Researcher: What surface does the binder cover on this target, a MaoC-like domain-containing protein from Mycobacteriales? The binder is an 88-residue minibinder.

The target sequence: MSSDATGPIDAATPRVGLRTFEDVAVGDDLPERTYELTRGDLVNYSGVSGDPNPIHWSDPVARSLAGLPEVVAHGMLTMGLGAGFVTDWSGDPGAITEYNVRFTSPVLVKETEPAKVDFTGRIKSVDAETRTAVVAITAKFEGKKIFGRATATVRLG

The starting binder: QRRRGRVVVKAEPSLPYLIRNVPTLSDAIEQAREALVEYVSEEVFERAVEKARSVVGLPPDAPLTPRERFKIGQAFNDVINAAEDAEQ

In silico complex, binder last:
Amino acid sequence: MSSDATGPIDAATPRVGLRTFEDVAVGDDLPERTYELTRGDLVNYSGVSGDPNPIHWSDPVARSLAGLPEVVAHGMLTMGLGAGFVTDWSGDPGAITEYNVRFTSPVLVKETEPAKVDFTGRIKSVDAETRTAVVAITAKFEGKKIFGRATATVRLG
Amino acid sequence: QRRRGRVVVKAEPSLPYLIRNVPTLSDAIEQAREALVEYVSEEVFERAVEKARSVVGLPPDAPLTPRERFKIGQAFNDVINAAEDAEQ
């Protein structure tokens, strides 16, 4: 059986070993990744995060309060996927020192199939004194960007 | 000296969320201007206003529904995202 219903942070195997600053250049792309979110993932995140807003688990409430046709993923959950996307690339889950996101388009999650969110990234700048890189993050749901001005500053080896 | 483990996180709410309670199109545009003044040029903002007006087709003082507020916010986001893409 295809168990393709993966959790929000069940990404490809993280890099082994910390990525070396000298191997990273402005304009480099991070490998693309696609994450899947299910209604069950949102229910779990509501419990773990303490954010019980019913727009994340009730279609009628999503319609009446948010004007959405169905349940929407938490913005913070999708931001968390972005953090893992970057740190899996860097090899150090504690490497992010600054992370900025403006939430834009929603990720709508049906009962019957996972929502797919596609992440890409590009190195916008590097800083030799701090040995950091700034990653510009793009995340898309059904071809629409879900973030504006999304950047993560990441420490490298 | 940098502090290990310290993270600065900034998460800005979506525009549909910020305008979720405004009563009219005019109010939504004003709220959007306040939210976007540091990030968006006047030219891009004016295009976003034009798009928002066309999407809902309402007079400036007509009351808005939650669906219309969402559409207005999304129209802004679409125009802004397109402008950001063009700058790359």
């Amino acid at each position: 059986m295809s168990s393709d219903a993966t959790g929000p942070i069940d990404a490809a195997t993280p890099r082994v070993g910390l990525r070396t600053f000298e191997d990273v250049a402005v304009g480099d792309d991070l490998p693309e990744r696609t994450y899947e979110l299910t209604r069950g993932d949102l229910v779990n995140y509501s419990g773990v995060s303490g954010d019980p807003n019913p727009i994340h688990w009730s279609d009628p409430v999503a319609r009446s309060l948010a004007g959405l046709p169905e349940v929407v993923a938490h913005g913070m959950l999708t931001m968390g996927l972005g953090a893992g996307f970057v740190t899996d690339w860097s090899g150090d889950p504690g490497a992010i020192t600054e992370y900025n996101v403006r939430f834009t388009s929603p990720v709508l999650v049906k009962e019957t199939e996972p929502a797919k969110v596609d992440f890409t990234g590009r190195i916008k700048s590097v800083d030799a004194e701090t040995r950091t890189a700034v990653v510009a993050i793009t995340a898309k749901f059904e071809g629409k960007k879900i973030f504006g001005r999304a950047t993560a500053t990441v420490r490298l080896g | 000296q940098r502090r290990r483990g310290r993270v600065v996180v900034k998460a800005e709410p979506s525009l549909p969320y910020l305008i979720r309670n405004v009563p009219t199109l005019s109010d939504a545009i004003e709220q959007a201007r306040e939210a976007l003044v540091e990030y968006v040029s006047e030219e891009v903002f004016e295009r976003a206003v034009e798009k928002a007006r066309s999407v809902v087709g309402l007079p400036p003082d007509a009351p808005l529904t939650p669906r219309e507020r969402f559409k207005i916010g999304q129209a802004f986001n679409d125009v802004i995202n397109a402008a950001e893409d063009a700058e790359q």

Modeller: It covers an exposed strand edge and the neighbouring loops. The binder's first strand pairs with the target backbone from Thr97 to Phe103, while its fourth helix lies across target Leu68, Thr104 to Pro106, Arg102 and Lys145. Every structure and binding effect here is computed rather than measured.

Researcher: Suppose the first trial changes binder asparagine 81 to leucine. What would happen to binding?

Modeller: It is predicted to improve. In the fourth helix, Asn81 rests against target Lys145, and leucine also reaches Thr104. A nonpolar side chain probably suits the threonine methyl and the lysine's hydrocarbon stem. Binder Arg67 also gains a hydrogen bond to the backbone of target Gly67. Leu81 enters the parent sequence, the best design so far and the basis for further edits.

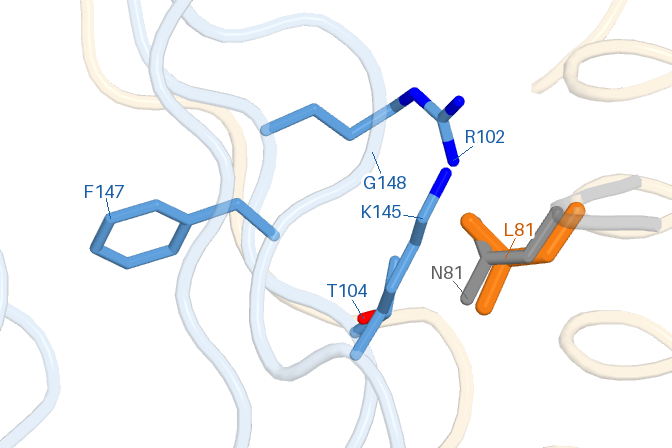
Binder asparagine 81 to leucine near target Thr104 and Lys145, with the old side chain gray, the new one orange and target residues blue. These views use one predicted model apiece and draw its polar contacts as dashes; only those that persist from model to model count as bonds in the text.

Researcher: How does a variant with arginine 67 to lysine, glutamate 84 to tryptophan and glutamine 88 to glycine compare with the parent sequence?

Modeller: It is predicted to bind far more weakly, with no reliable placement on the target. Arg67 had its hydrogen bond, Glu84 a salt bridge to target Arg102, and terminal Gln88 only grazed target Lys124. Losing the charge pair is a plausible cause, though the edits cannot be separated.

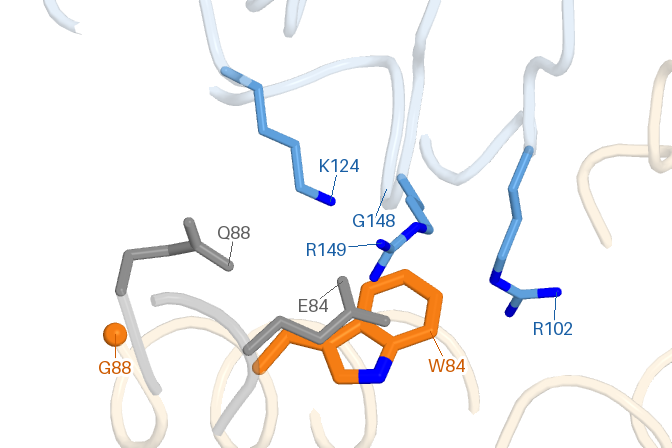
Glutamate 84 to tryptophan and glutamine 88 to glycine, with target Arg102, Lys124 and Arg149.

Researcher: Does binding shift with valine 7 to isoleucine and glutamate 30 to aspartate?

Modeller: No shift is predicted. Just before the binder's strand, either side chain at 7 lies against target Ile96 and Thr97. Position 30, in the second helix, makes no lasting target contact. Binder Glu84 gains a salt bridge to target Arg149 without evident benefit, and the parent sequence stays.

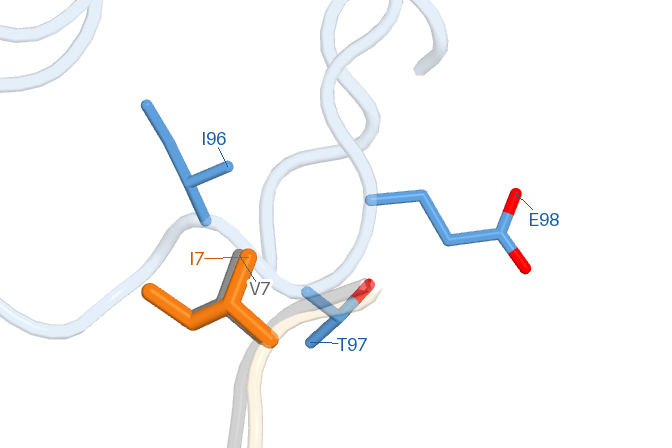
Valine 7 to isoleucine beside target Ile96, Thr97 and Glu98.

Researcher: Is binding lower or higher after valine 7 to isoleucine alone?

Modeller: Neither; the prediction is essentially the same. Isoleucine keeps target Ile96 but not Thr97. Binder Glu84 again reaches Arg149, while the Arg67 hydrogen bond and Gln74's packing on target Ser105 drop out. The extra carbon seems to add little, and it is not kept.

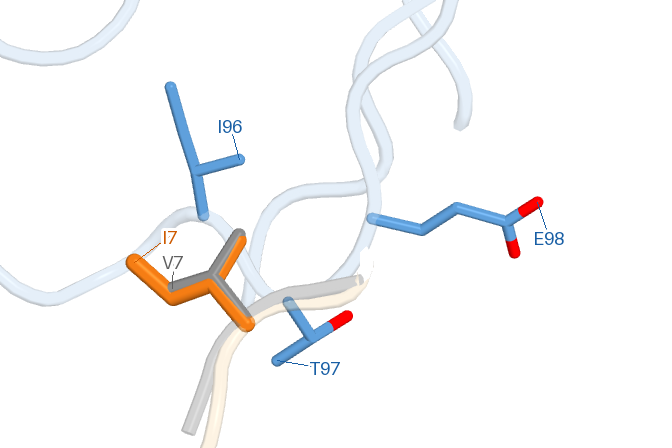
Valine 7 to isoleucine, with target Ile96 to Glu98.

Researcher: Evaluate the effect of leucine 81 to proline on affinity.

Modeller: Predicted affinity falls sharply, and no dependable complex emerges. Leucine covered target Thr104 and Lys145. Proline lacks both its reach and the amide hydrogen a helix needs, so it probably distorts the helix carrying much of the interface. Leu81 stays.

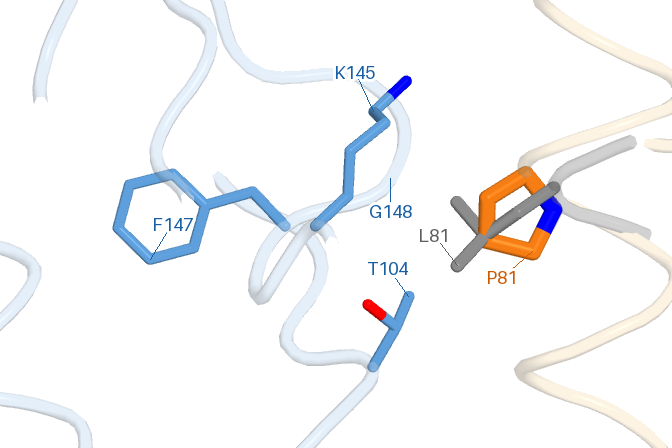
Leucine 81 to proline near target Thr104, Lys145 and Phe147.

Researcher: Suppose serine 14 to valine, proline 66 to leucine and aspartate 78 to serine go in together. What happens?

Modeller: Binding would probably weaken greatly, and the binder's position becomes uncertain. Ser14, just past the strand, lay against target Phe103 and Thr104. In the fourth helix, Pro66 met target Ser64 and Asp78 paired with target Lys144. Serine cannot replace that charge, but any of these edits could be responsible.

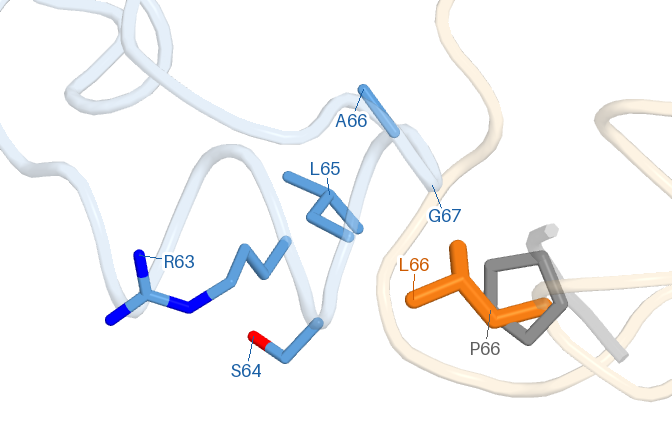
Proline 66 to leucine beside target Arg63 to Gly67.

Researcher: Describe how the arginine 67 to glutamate variant binds relative to the parent sequence.

Modeller: It is expected to bind about equally well. Binder Arg67 donates a hydrogen bond to the backbone of target Gly67, which glutamate only brushes. Since even reversing the charge is tolerated, that bond probably contributes little. Arginine remains in the parent sequence.

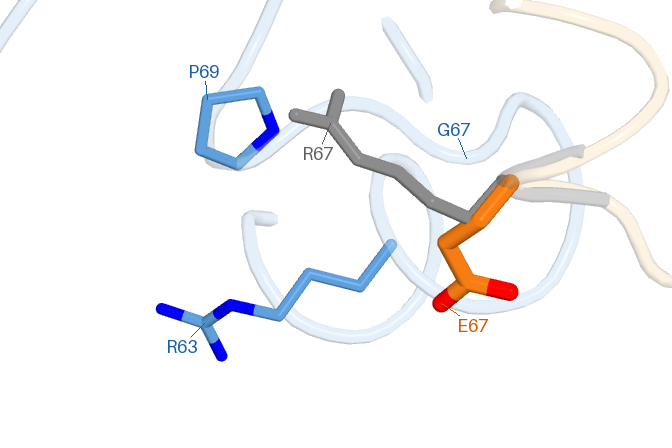
Arginine 67 to glutamate near target Arg63, Gly67 and Pro69.

Researcher: How does binding shift, if at all, with proline 16 to serine and isoleucine 80 to valine?

Modeller: It shifts upward in the prediction, and both edits are carried forward. Position 16, in the first helix, has no stable target contact either way, and both residues at 80, in the fourth, only skim target Arg102. A few contacts elsewhere even disappear, including the Arg67 hydrogen bond. The contacts do not explain this gain.

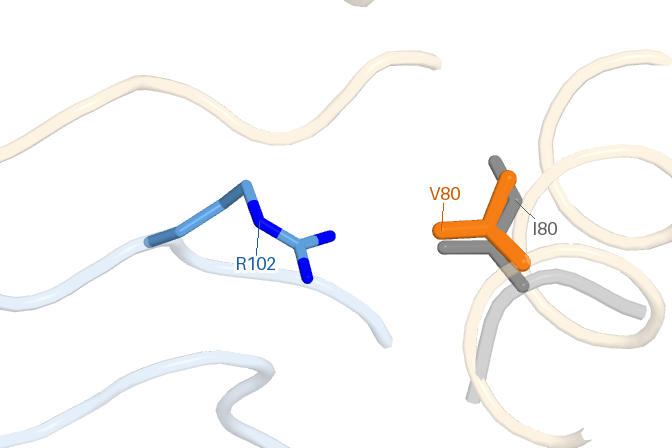
Isoleucine 80 to valine beside target Arg102.

Researcher: Is binding lower or higher after leucine 15 to tyrosine, proline 66 to leucine and phenylalanine 70 to threonine?

Modeller: Much lower, by prediction. Binder Phe70 sat against target Leu68 and Pro106, whereas threonine offers only a hydrogen bond to the backbone of target Ala66. Leu66 extends proline's contact with target Ser64 and Leu65 out to Gly67. Position 15 swaps a faint touch on target Phe103 for one on Arg102, and binder Ser14 loses Phe103. Uncovering the hydrophobic patch may matter most, though that edit is not isolated.

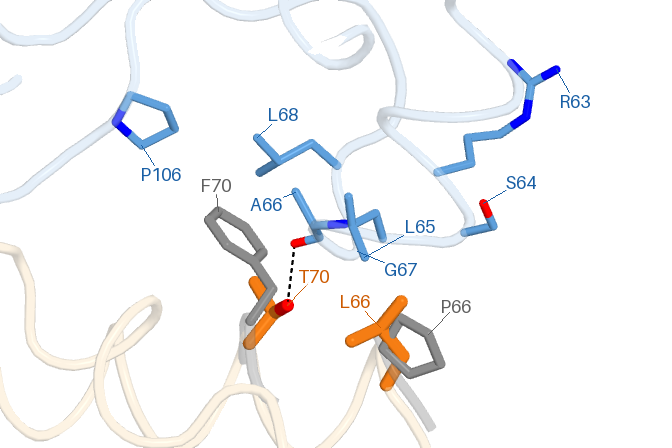
Proline 66 to leucine and phenylalanine 70 to threonine, with target Ser64 to Leu68 and Pro106.

Researcher: Evaluate valine 8 to glutamine, valine 9 to alanine and glutamate 84 to glycine.

Modeller: Modelled affinity drops steeply, leaving no trustworthy binding arrangement. Val8 made backbone hydrogen bonds with target Thr97 and Tyr99 and touched Glu98, while Val9 leaned on target Met79. Valine favors strands, so these replacements may loosen the pairing. Gly84 also gives up the Arg102 salt bridge and tends to destabilize helices.

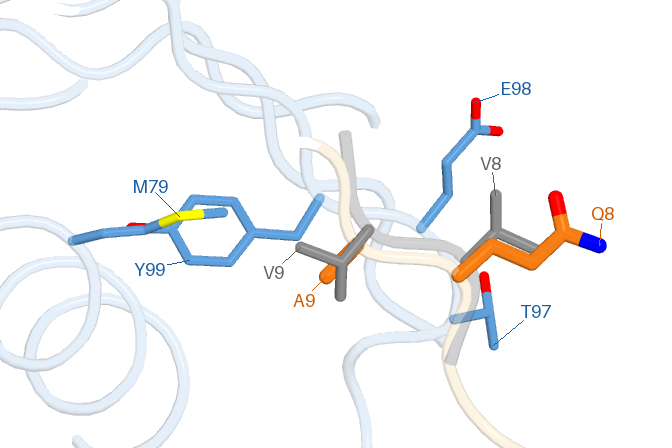
Valine 8 to glutamine and valine 9 to alanine, with target Met79 and Thr97 to Tyr99.

Researcher: What would happen with tyrosine 17 to glutamate, valine 37 to proline and arginine 67 to glutamate?

Modeller: Binding would likely improve, and all three join the parent sequence. Pro37, in a binder loop, settles against target Arg102, where valine had no steady contact. Position 17 stays off the target, and 67 still just brushes target Gly67. Binder Arg20 gains target Leu65 and Ala66, while contacts shift around the strand and binder Tyr39 leaves Arg102. Glu67 alone was neutral earlier, which suggests a role for the other edits without separating them.

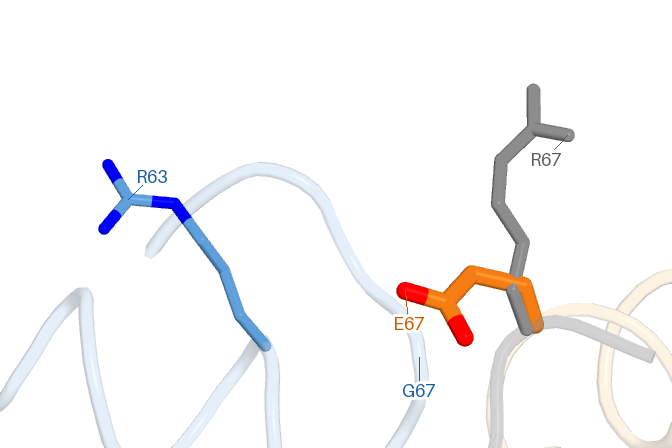
Arginine 67 to glutamate, with target Arg63 and Gly67.

Researcher: How do valine 7 to isoleucine and glutamate 30 to aspartate compare with this parent sequence?

Modeller: Predicted binding is about the same. Ile7 adds target Ile96 to valine's Thr97 contact, and position 30 remains clear of the target. Binder Val9 regains Met79 while Val8 loses Glu98. Neither edit is kept.

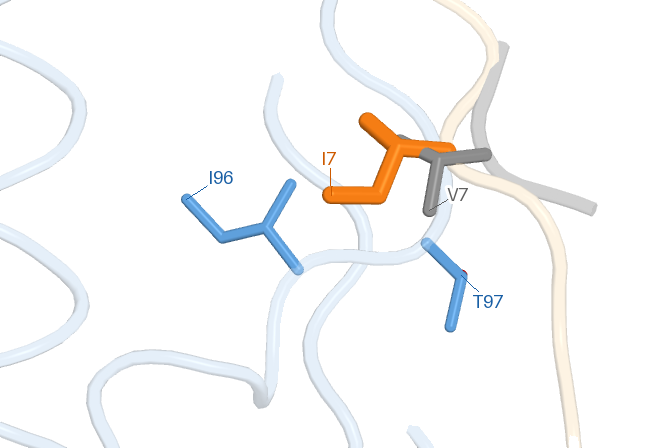
Valine 7 to isoleucine next to target Ile96 and Thr97.

Researcher: Does binding shift with valine 9 to proline, proline 13 to glycine and glutamate 84 to arginine?

Modeller: It is predicted to shift far downward, with no convincing docked structure. Val9 only lightly touched target Met79 and Tyr99, and Pro13 target Phe103, but proline could disrupt the strand and glycine could slacken the following loop. Arg84 also replaces the salt bridge to target Arg102 with a like charge. Each is a plausible cause.

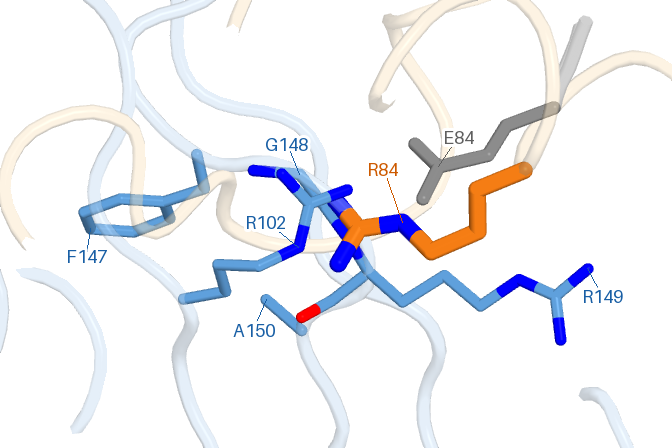
Glutamate 84 to arginine, laid onto the earlier design's pose, with target Arg102 and Arg149.

Researcher: Is binding lower or higher after glutamate 12 to tryptophan, proline 66 to tryptophan and glutamate 67 to glutamine?

Modeller: The prediction is much lower. Trp12 keeps the backbone bonds to target Val101 and Phe103 and spreads from Arg102 onto Asn100 and Val101. Trp66 leaves target Ser64 for Arg63 and Gly67 to Pro69, and Gln67 loses its faint contact. Meanwhile binder Phe70 loses Pro106, and Gln74 loses hydrogen bonds to Thr104 and Ser105. The added bulk may push the helix out of place.

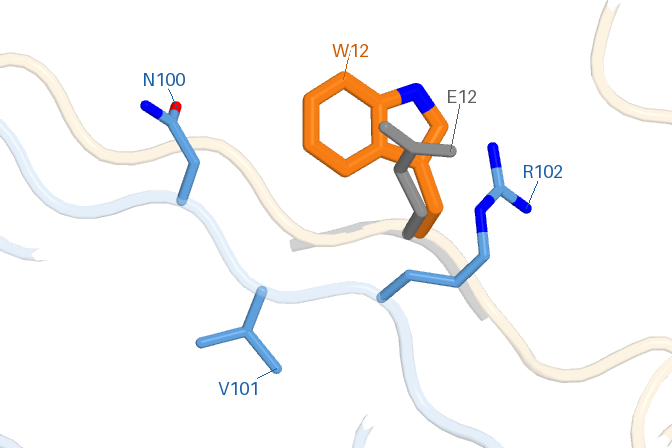
Glutamate 12 to tryptophan beside target Asn100, Val101 and Arg102.

Researcher: Evaluate glutamate 12 to aspartate, glutamate 84 to threonine and aspartate 85 to serine.

Modeller: Computed affinity decreases greatly, and the binder finds no clear seat. Glu12 paired with the target strand and lay against Arg102, while Glu84 and Asp85 formed salt bridges with target Arg102 and Lys145. Removing helix acids opposite this basic patch is a likely cost, and aspartate is also a poor strand former.

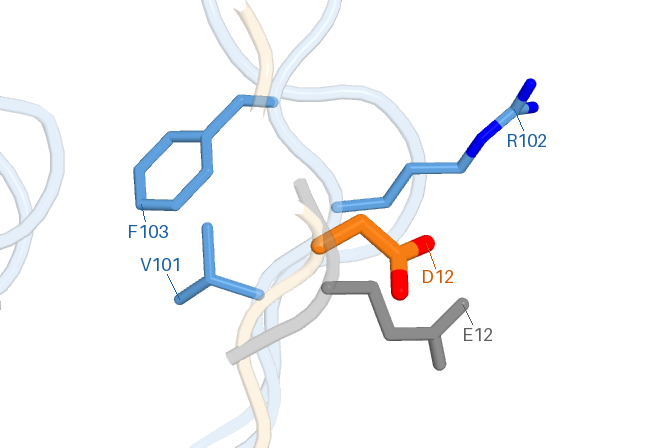
Glutamate 12 to aspartate, with target Val101, Arg102 and Phe103.

Researcher: Suppose phenylalanine 70 to tyrosine, glutamine 74 to leucine and glutamate 84 to aspartate are introduced. What then?

Modeller: Binding would probably weaken. Tyr70 keeps target Leu68 and Pro106 and adds Gly67 and Pro69. Leu74, however, only grazes Pro106, where glutamine hydrogen-bonded to target Ser105, Lys144 and the Thr104 backbone. The shorter Asp84 trades Arg102 for target Gly148 and the Arg149 backbone, although binder Glu12 now pairs with Arg102. The lost polar contacts may outweigh the gains.

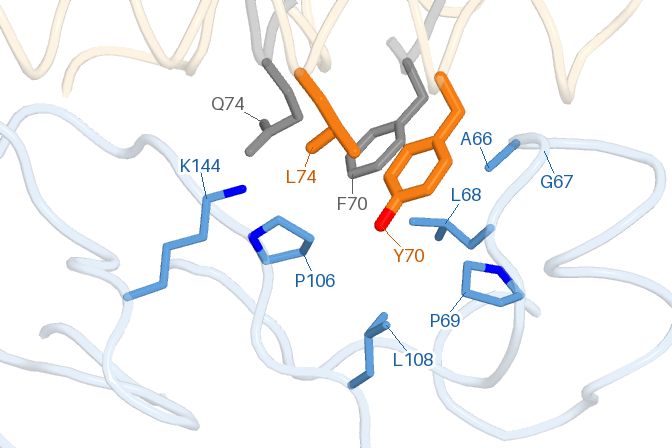
Phenylalanine 70 to tyrosine and glutamine 74 to leucine, with target Leu68, Pro106 and Lys144.

Researcher: How does valine 7 to isoleucine alone compare with the current parent sequence?

Modeller: It is modelled as binding just as well. Isoleucine touches target Ile96 as well as Thr97, and binder Val9 meets Met79, but this small extra packing apparently counts for little. Valine stays.

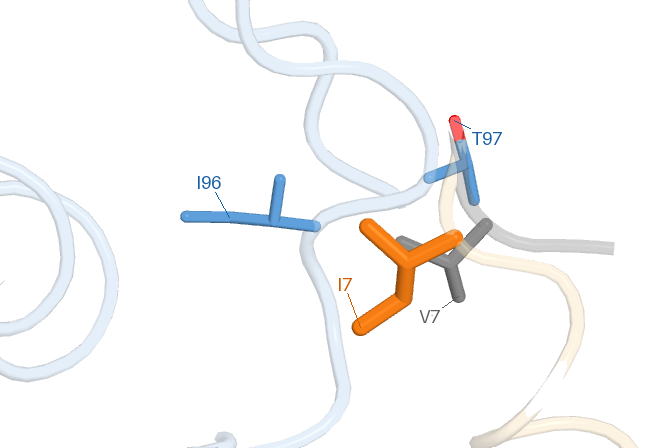
Valine 7 to isoleucine, with target Ile96 and Thr97.

Researcher: How does binding shift with proline 37 to aspartate, leucine 81 to aspartate and glutamate 84 to tyrosine?

Modeller: Downward, according to the prediction. Asp37 loses proline's contact with target Arg102. Asp81 takes over the Arg102 salt bridge but gives up leucine's packing on Thr104 and Lys145, and Tyr84 lies against target Arg149. Binder Tyr39 and Glu87 lose Arg149, and Gln74 loses Lys144. Relocating the salt bridge does not seem to repay these losses.

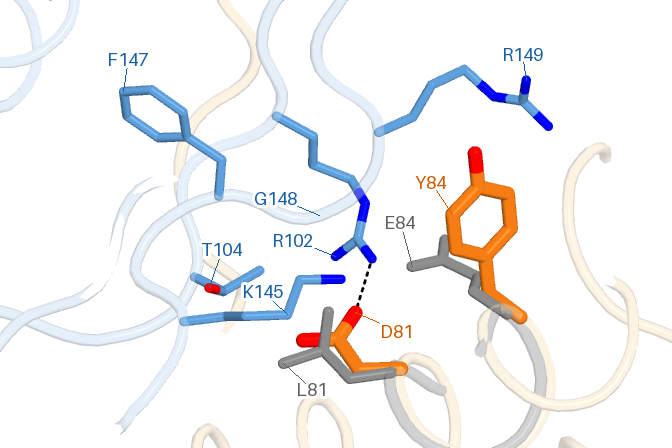
Leucine 81 to aspartate and glutamate 84 to tyrosine, with target Arg102, Thr104, Lys145 and Arg149.

Researcher: Which design is best overall, and what does this target want?

Modeller: The best carries Ser16, Glu17, Pro37, Glu67, Val80 and Leu81. It is predicted to bind far better than the start, with a confidently modelled interface.

Its sequence: QRRRGRVVVKAEPSLSELIRNVPTLSDAIEQAREALPEYVSEEVFERAVEKARSVVGLPPDAPLTPEERFKIGQAFNDVVLAAEDAEQ

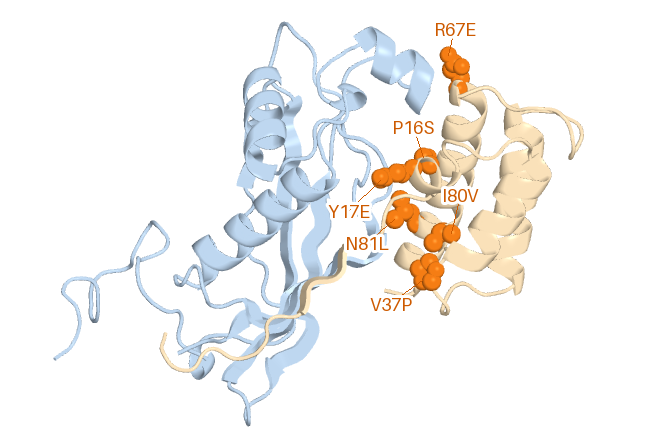
The final complex, with the target pale blue, the binder pale orange and side chains that differ from the start as orange spheres.

Modeller: The predictions favor a binder strand whose residues 8, 10 and 12 pair with the target backbone from Thr97 to Phe103, with Ala11 against Met79 and Phe103. Along the fourth helix they favor an aromatic ring at 70 over target Leu68 and Pro106, a hydrogen-bonding glutamine at 74, and leucine at 81 against Thr104 and Lys145. Binder acids at 78, 84, 85 and 87 meet target Lys144, Arg102, Lys145 and Arg149 respectively. Leu81 is the only gain traced to a single edit, so the other preferences are inferred from contacts and combined edits.

Binder positions 7, 30 and 67 tolerate isoleucine, aspartate and glutamate respectively. The predictions argue against proline at 81 and, less directly, against disrupting the strand, adding bulk at 66 or replacing Glu84.